# Swapping residues in an antibody against the MthK RCK domain

The starting design is an antibody Fv modelled on the surface of the N-terminal RCK domain of MthK, a calcium-gated potassium channel from Methanothermobacter thermautotrophicus. All structures and binding effects here are computed, not measured, and may be mistaken.

Target: SRHVVICGWSESTLECLRELRGSEVFVLAEDENVRKKVLRSGANFVHGDPTRVSDLEKANVRGARAVIVDLESDSETIHCILGIRKIDESVRIIAEAERYENIEQLRMAGADQVIS

Starting design: VH: EVQLLESGGGLVQPGGSLRLSCAASGFTFEDYTMSWVRQAPGKGLEWVSSIDWEDGLTYYADSVKGRFTISRDNSKNTLYLQMNSLRAEDTAVYYCARIDYNDETDTANLDVWGQGTTVTVSS VL: QAVLTQPASLSASPGASASLTCTLRSGISVGYKNIYWYQQKPGSPPQYLLRYYSDSDKQQGSGVPSRFSGSKDASANAGILLISGLQSEDEADYYCMIWLVLDIVFGGGTKLTVL

The predicted pose of the binder on its target:
Amino acid sequence: SRHVVICGWSESTLECLRELRGSEVFVLAEDENVRKKVLRSGANFVHGDPTRVSDLEKANVRGARAVIVDLESDSETIHCILGIRKIDESVRIIAEAERYENIEQLRMAGADQVIS
Amino acid sequence: EVQLLESGGGLVQPGGSLRLSCAASGFTFEDYTMSWVRQAPGKGLEWVSSIDWEDGLTYYADSVKGRFTISRDNSKNTLYLQMNSLRAEDTAVYYCARIDYNDETDTANLDVWGQGTTVTVSS
Amino acid sequence: QAVLTQPASLSASPGASASLTCTLRSGISVGYKNIYWYQQKPGSPPQYLLRYYSDSDKQQGSGVPSRFSGSKDASANAGILLISGLQSEDEADYYCMIWLVLDIVFGGGTKLTVL
Repeated sequence: SRHVVICGWSESTLECLRELRGSEVFVLAEDENVRKKVLRSGANFVHGDPTRVSDLEKANVRGARAVIVDLESDSETIHCILGIRKIDESVRIIAEAERYENIEQLRMAGADQVIS
Repeated sequence: EVQLLESGGGLVQPGGSLRLSCAASGFTFEDYTMSWVRQAPGKGLEWVSSIDWEDGLTYYADSVKGRFTISRDNSKNTLYLQMNSLRAEDTAVYYCARIDYNDETDTANLDVWGQGTTVTVSS
Repeated sequence: QAVLTQPASLSASPGASASLTCTLRSGISVGYKNIYWYQQKPGSPPQYLLRYYSDSDKQQGSGVPSRFSGSKDASANAGILLISGLQSEDEADYYCMIWLVLDIVFGGGTKLTVL
């Protein structure tokens, strides 16, 4: 099976990882506390800014089974989605919206599925 | 000296139950994630289950999920494995192993192993 | 199919070197994995040998001779355990191990015969 990329980390990420048990997963984030949580989960940590295309490339988003975007703000999420689409026009993007009124904007940016 | 000593193995019929224990000494048991790894006769190592030191969350291999329950009693420095609905393929030596998380190297190693206890499931 | 593949057996002469491979399934990159190695002698539990991530990020187990070392072959998507200066006591089963998400995976093991 192909790998999954997660941009960011939230309280719900562990539940997501339970659905991905036994998979290769890369988590792209800047926060040291996220790094420690990622390593204890068995996922691979990639240090970087999810809104920068060069860091998304380091996180191996091209050809991933899916990229899950769960950032602190809908603005960051939109920038991340746009960056992923510059790398891979067809990879499946699942994004989490902080505000329900931004769901359509995330979809327009390139998310295939948006969760609120 | 860091030591892990398993007990509770034996002969049991298919469908039966056993409870394994692992007595720990020589380290602060409550600060370590603990695990069970088994080895069928003439076969390789297979991870069975782990229980996290910090939040107590439990994890299981697909082959045992729903039938085995890992638990721990930090006041007794003891790890347990409750095995229900046993099958012939559960026949193995069961090892208790300590997981050492190292934040400096971002690693998690099975660094200390017990001598194992043998479980035989036979009709 | 198997997450980690190891040859079932390997033979080498005393004093020679043995190179034990641990190949990761397509879709899992060796470059991002700590590869852990364990030795098991008959009738005994496994013992930790070493971990290899890169030349600057590795660890030798306590009391493990320096003739045991780890490396990776990126083109083969494999971790490698090198045992140089083979001694009769090195005859054993050798397992590699990696972490996947919420999962610990061992290879099938290689029986090393020193003859």

H: and L: mark the binder's heavy and light chains, and target residues have no prefix. Numbering runs sequentially along each chain.

CDR-L3 sets L:V101 and L:L102 against a patch around L17, with L:D103 pairing with R21 alongside. CDR-L1 meets E24 and F26, while the heavy chain's acidic loops face a helix bearing R35, K36 and R40. Each candidate is built on the best design so far, called the template, and compared with it.

## L:D103N

L:D103 in CDR-L3 forms a salt bridge with R21. Does swapping it for asparagine hurt binding? Yes, predicted binding drops, so the template stays.

Asparagine only grazes R21 and G22. It is close to aspartate in shape, so the missing charge is the likely cause.

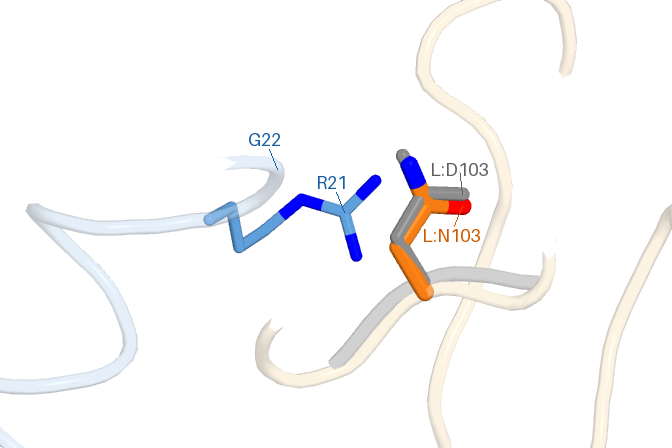
L:D103N near R21 and G22, with the old side chain gray, the new one orange and target residues blue. Each close-up shows one of several predicted models, with close polar atoms joined by dashes; some don't hold up in repeat predictions, and the text doesn't count them.

## L:V101L

L:V101 in CDR-L3 nestles among L17, L20, V25 and A43, its backbone hydrogen-bonded to G22 and S23. How does leucine rate here? Very harmful, the prediction says.

Leucine reaches the same four residues, but its backbone bonds to G42 instead, and L:L100 loses G22. The extra carbon probably pushes the loop out of a snug fit.

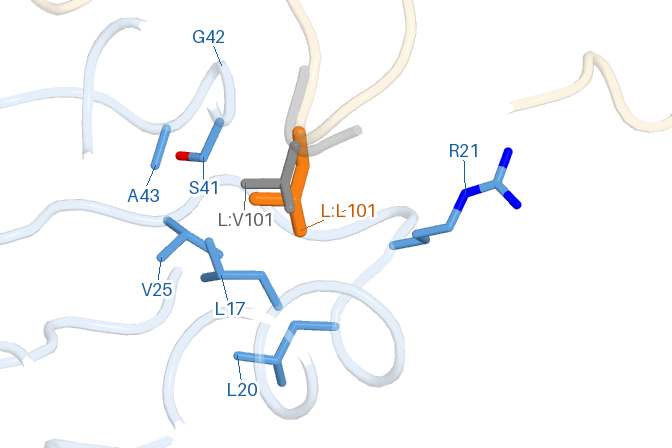
L:V101L among L17, L20, R21, V25, S41, G42 and A43.

## L:W99Y/L:L100I

In the same loop, L:W99 rests on G42 and L:L100 on G22. Imagine tyrosine and isoleucine in their places: how would affinity compare? It is predicted to be lower than the template's.

Both contacts survive, but L:V101 and L:L102 lose backbone hydrogen bonds to G22 and R21, respectively. The loop may have shifted, though neither swap can be blamed alone.

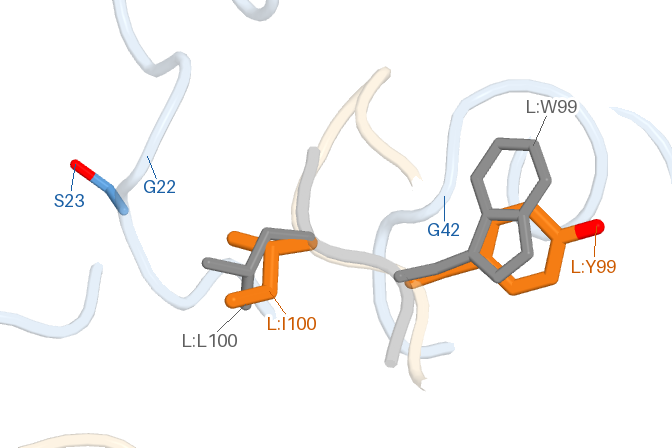
L:W99Y/L:L100I beside G22, S23 and G42.

## H:D55E

H:D55 in CDR-H2 has no lasting contact with the target. Would ordering the glutamate version give a better binder? No, an equivalent one is expected, and the template stays.

Glutamate keeps the charge and likewise finds no steady partner, which probably explains the tie.

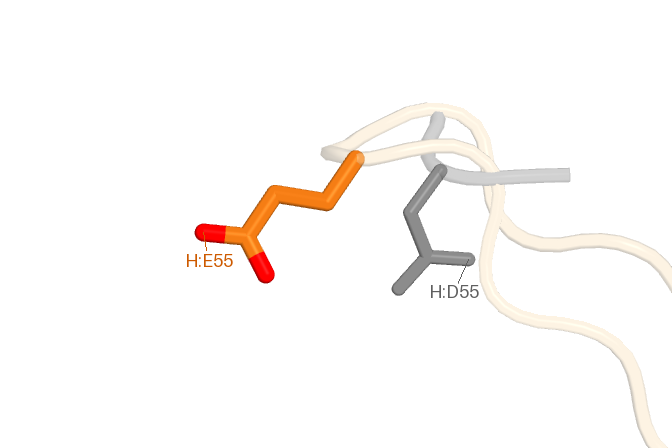
H:D55E, with no target residue near enough to draw.

## L:W99H

This candidate puts histidine in place of the CDR-L3 tryptophan lying against G42. Is it predicted to strengthen or weaken binding? Neither; predicted binding stays about level, and the swap is not kept.

Histidine hardly reaches G42, suggesting that the large ring's contact contributes little.

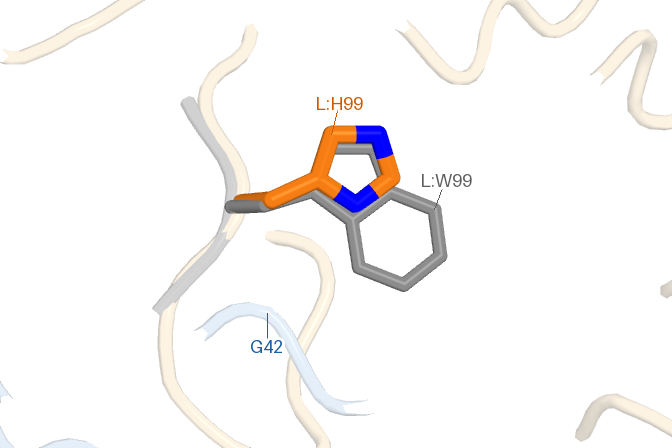
L:W99H next to G42.

## L:S29K

L:S29 in CDR-L1 makes a backbone hydrogen bond to E24. If it became lysine, would binding suffer? Yes, modelled binding suffers badly.

Despite their opposite charges, lysine only brushes E24. The hydrogen bond disappears, as does the contact between L:I28 and E24. A long side chain may fit this part of the loop poorly.

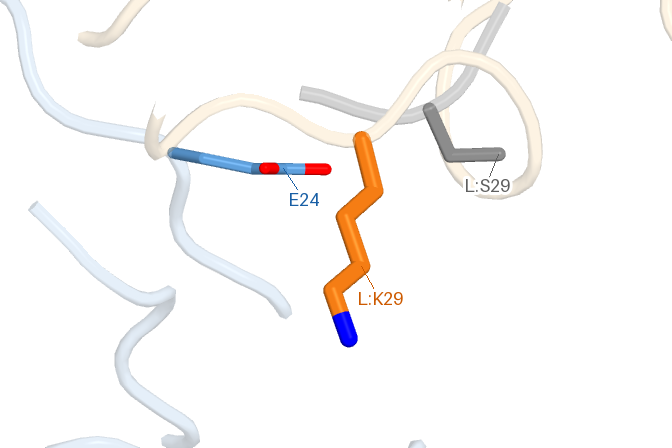
L:S29K next to E24.

## L:Y32M

L:Y32 in CDR-L1 leans against F26. Does methionine here hurt binding? Yes, computed binding is weaker.

Methionine still touches F26, but a flexible chain is probably a poor substitute for a flat ring against this aromatic surface. L:L102 also loses its contact with L17 and its hydrogen bond to R21.

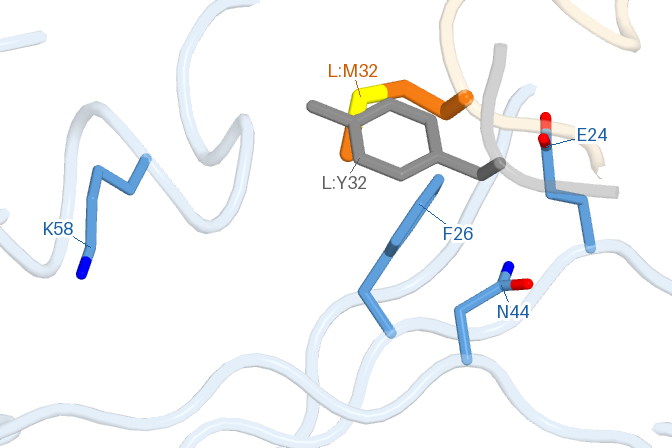
L:Y32M with E24, F26, N44 and K58.

## L:S29E

Here L:S29, with its backbone bond to E24, becomes glutamate. How does that rate? Most likely harmful, going by the prediction.

The hydrogen bond survives, so the contacts offer no clear explanation. Repulsion from E24 is possible, but since lysine also fares poorly, a preference for a small residue fits both results better.

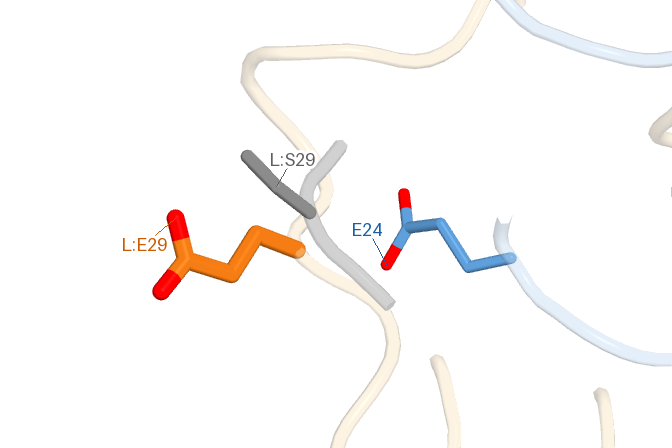
L:S29E next to E24.

## H:D106M

H:D106 in CDR-H3 forms a salt bridge with R35. Picture the template with methionine there: how would its affinity compare? Predicted affinity is higher, and this candidate becomes the template.

Methionine lies against R35, L39 and F45, while CDR-L3 adds packing with L14 and R21. In this setting, covering a hydrophobic patch seems worth more than the salt bridge.

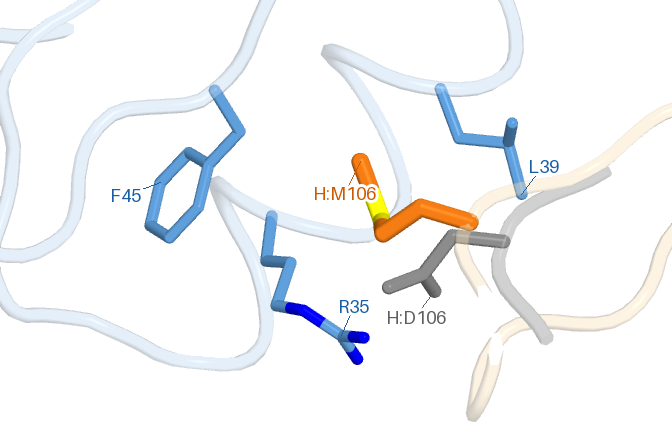
H:D106M with R35, L39 and F45.

## H:T33I/H:D55L

Neither H:T33 in CDR-H1 nor H:D55 in CDR-H2 touches the target consistently. Would ordering isoleucine and leucine at these sites yield a better binder? No, a far worse one is predicted.

H:I33 now meets R40, while H:L55 has no steady partner. H:Y101 loses L39, and H:D103 loses contacts with R35 and K36. Isoleucine may be crowding CDR-H3, but that swap is not tested alone.

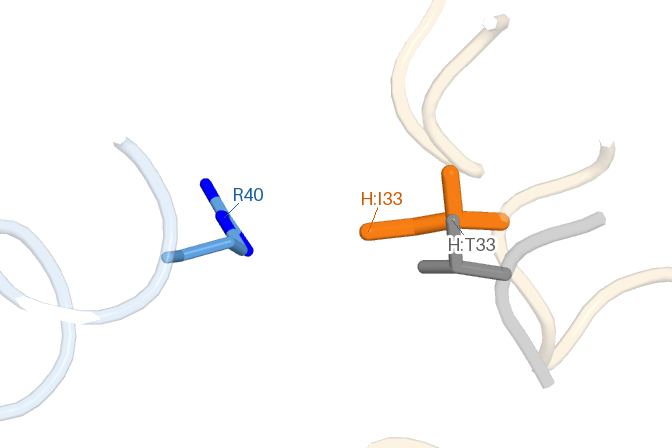
H:T33I next to R40.

## H:Y101E

H:Y101 in CDR-H3 sits against L39 and R40. Should glutamate strengthen or weaken binding? It is predicted to strengthen it, and the swap joins H:D106M in the template.

Glutamate keeps the R40 contact, and H:L57 and H:Y59 gain contacts with R18, although H:E54 loses its salt bridge to R40. An acid plausibly suits this positively charged helix, and the shifted pose may help too.

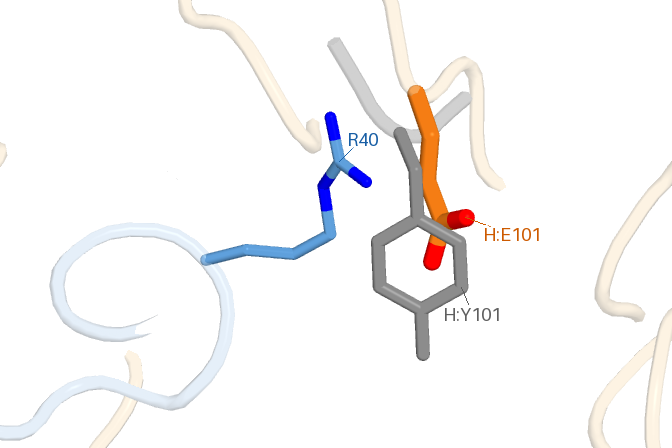
H:Y101E near R40, with the old binder laid onto the new pose.

## H:D55L/H:M106G

H:D55 still lacks a steady contact, while H:M106 now lies against K36 and L39. If they became leucine and glycine, would binding suffer? No, predicted binding improves slightly, and both swaps enter the template.

H:L55 remains unengaged. H:G106 makes a backbone-to-backbone hydrogen bond with R40, and H:E104 gains a backbone bond to K36. Glycine's flexibility may let the loop settle against the helix, but the two swaps' effects cannot be separated.

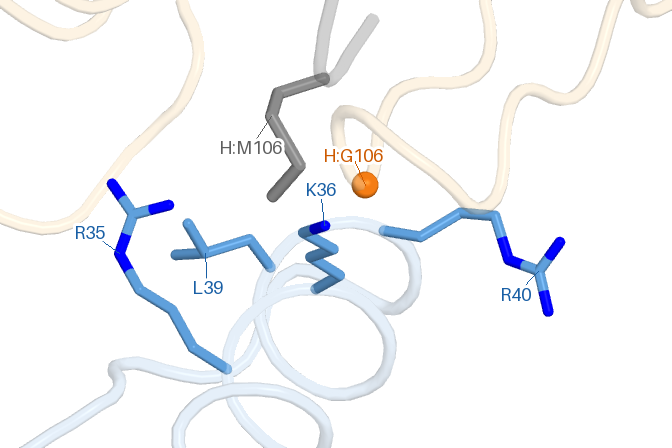
H:M106G with R35, K36, L39 and R40.

## L:Y32K

In this template, L:Y32 spans F26, N44 and F45. Does lysine hurt binding? Yes, binding weakens in the model.

Of those three, lysine keeps only N44. Together with the methionine result, this suggests that the site favors an aromatic ring.

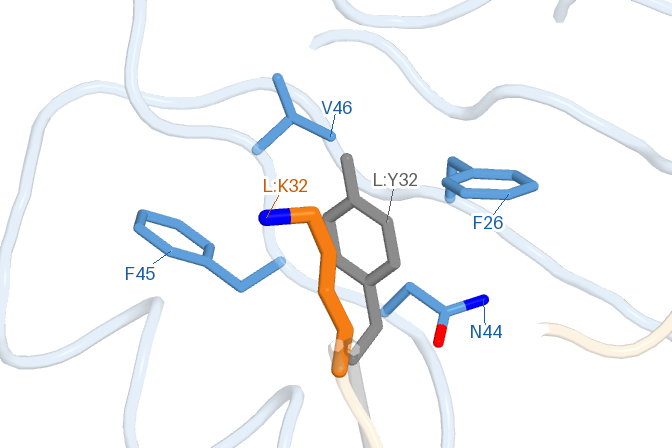
L:Y32K with F26, N44, F45 and V46.

## L:D103Q

L:D103 now both presses against R21 and forms a salt bridge with it. How does glutamine rate as a replacement? It is predicted to be very harmful.

Glutamine touches G22 instead, and the heavy chain loses contacts with R18, R21 and R40. Both neutral amides fall short of aspartate, which points to the charge as the important feature.

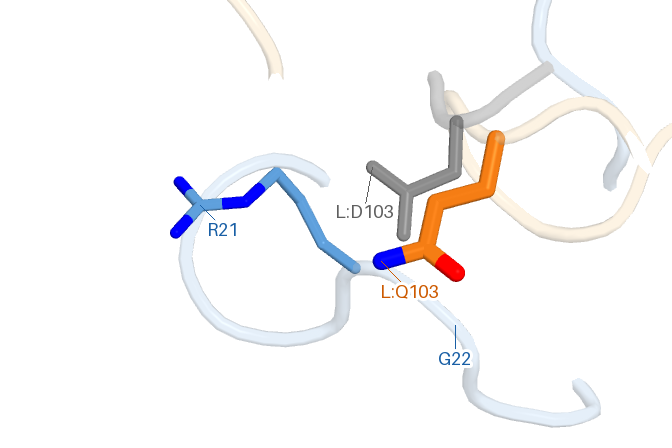
L:D103Q near R21 and G22.

## H:G106D

H:G106 holds R40 through its backbone. Imagine restoring the original aspartate: how would affinity compare? Predicted affinity is roughly unchanged, so the template keeps glycine.

Aspartate touches K36 and forms a salt bridge with R40, while H:E101 loses the bridge it has to R40 in the template. One acid may simply be replacing another. The tie also suggests that the earlier gain from removing aspartate depends on the surrounding sequence.

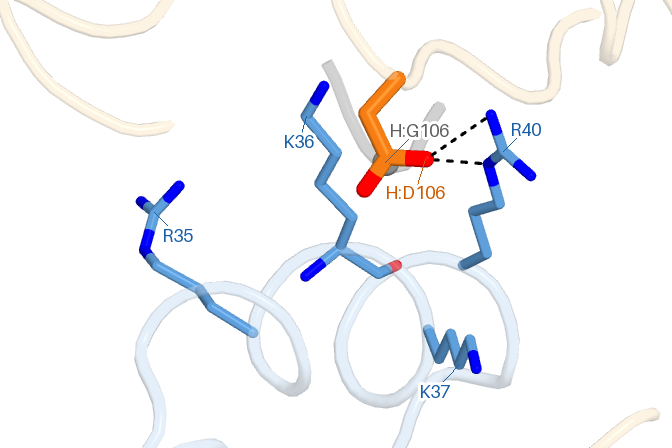
H:G106D with R35, K36, K37 and R40.

## The resulting design

The best design carries H:D55L/H:Y101E/H:D106G with an unchanged light chain. It is predicted to bind far better than the start, and its interface is modelled with confidence.

Final design: VH: EVQLLESGGGLVQPGGSLRLSCAASGFTFEDYTMSWVRQAPGKGLEWVSSIDWELGLTYYADSVKGRFTISRDNSKNTLYLQMNSLRAEDTAVYYCARIDENDETGTANLDVWGQGTTVTVSS VL: QAVLTQPASLSASPGASASLTCTLRSGISVGYKNIYWYQQKPGSPPQYLLRYYSDSDKQQGSGVPSRFSGSKDASANAGILLISGLQSEDEADYYCMIWLVLDIVFGGGTKLTVL

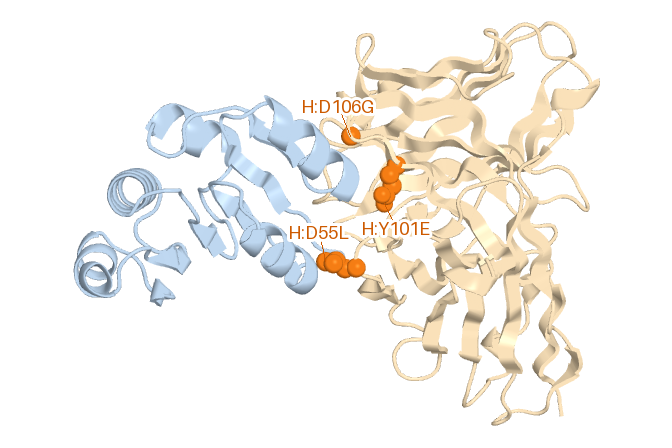
The final complex, with the target pale blue, the binder pale orange and side chains that differ from the start as orange spheres.

## What this target wants from a binder

The predictions favor a closely fitted CDR-L3: a compact valine at L:101 among L17, L20, V25 and A43, backbone hydrogen bonds to G22 and S41, and a negative charge at L:103 for R21. L:L102 also lies against the target, though it is never varied, and L:99 tolerates histidine. In CDR-L1, they favor a small serine at L:29 beside E24 and an aromatic ring at L:32 against F26.

The predicted gains come from the heavy chain, where glutamate at H:101 faces R40. H:106 is more permissive, with methionine, glycine and aspartate each finding a different hold on the basic helix. H:55 makes no steady contact in any form tried.

The predictions argue against enlarging L:V101, neutralizing L:D103, putting long charged residues at L:29 or trading the ring of L:Y32 for a flexible chain. They also disfavor the pairs L:W99Y/L:L100I and H:T33I/H:D55L, each of which disturbs contacts made by other binder residues.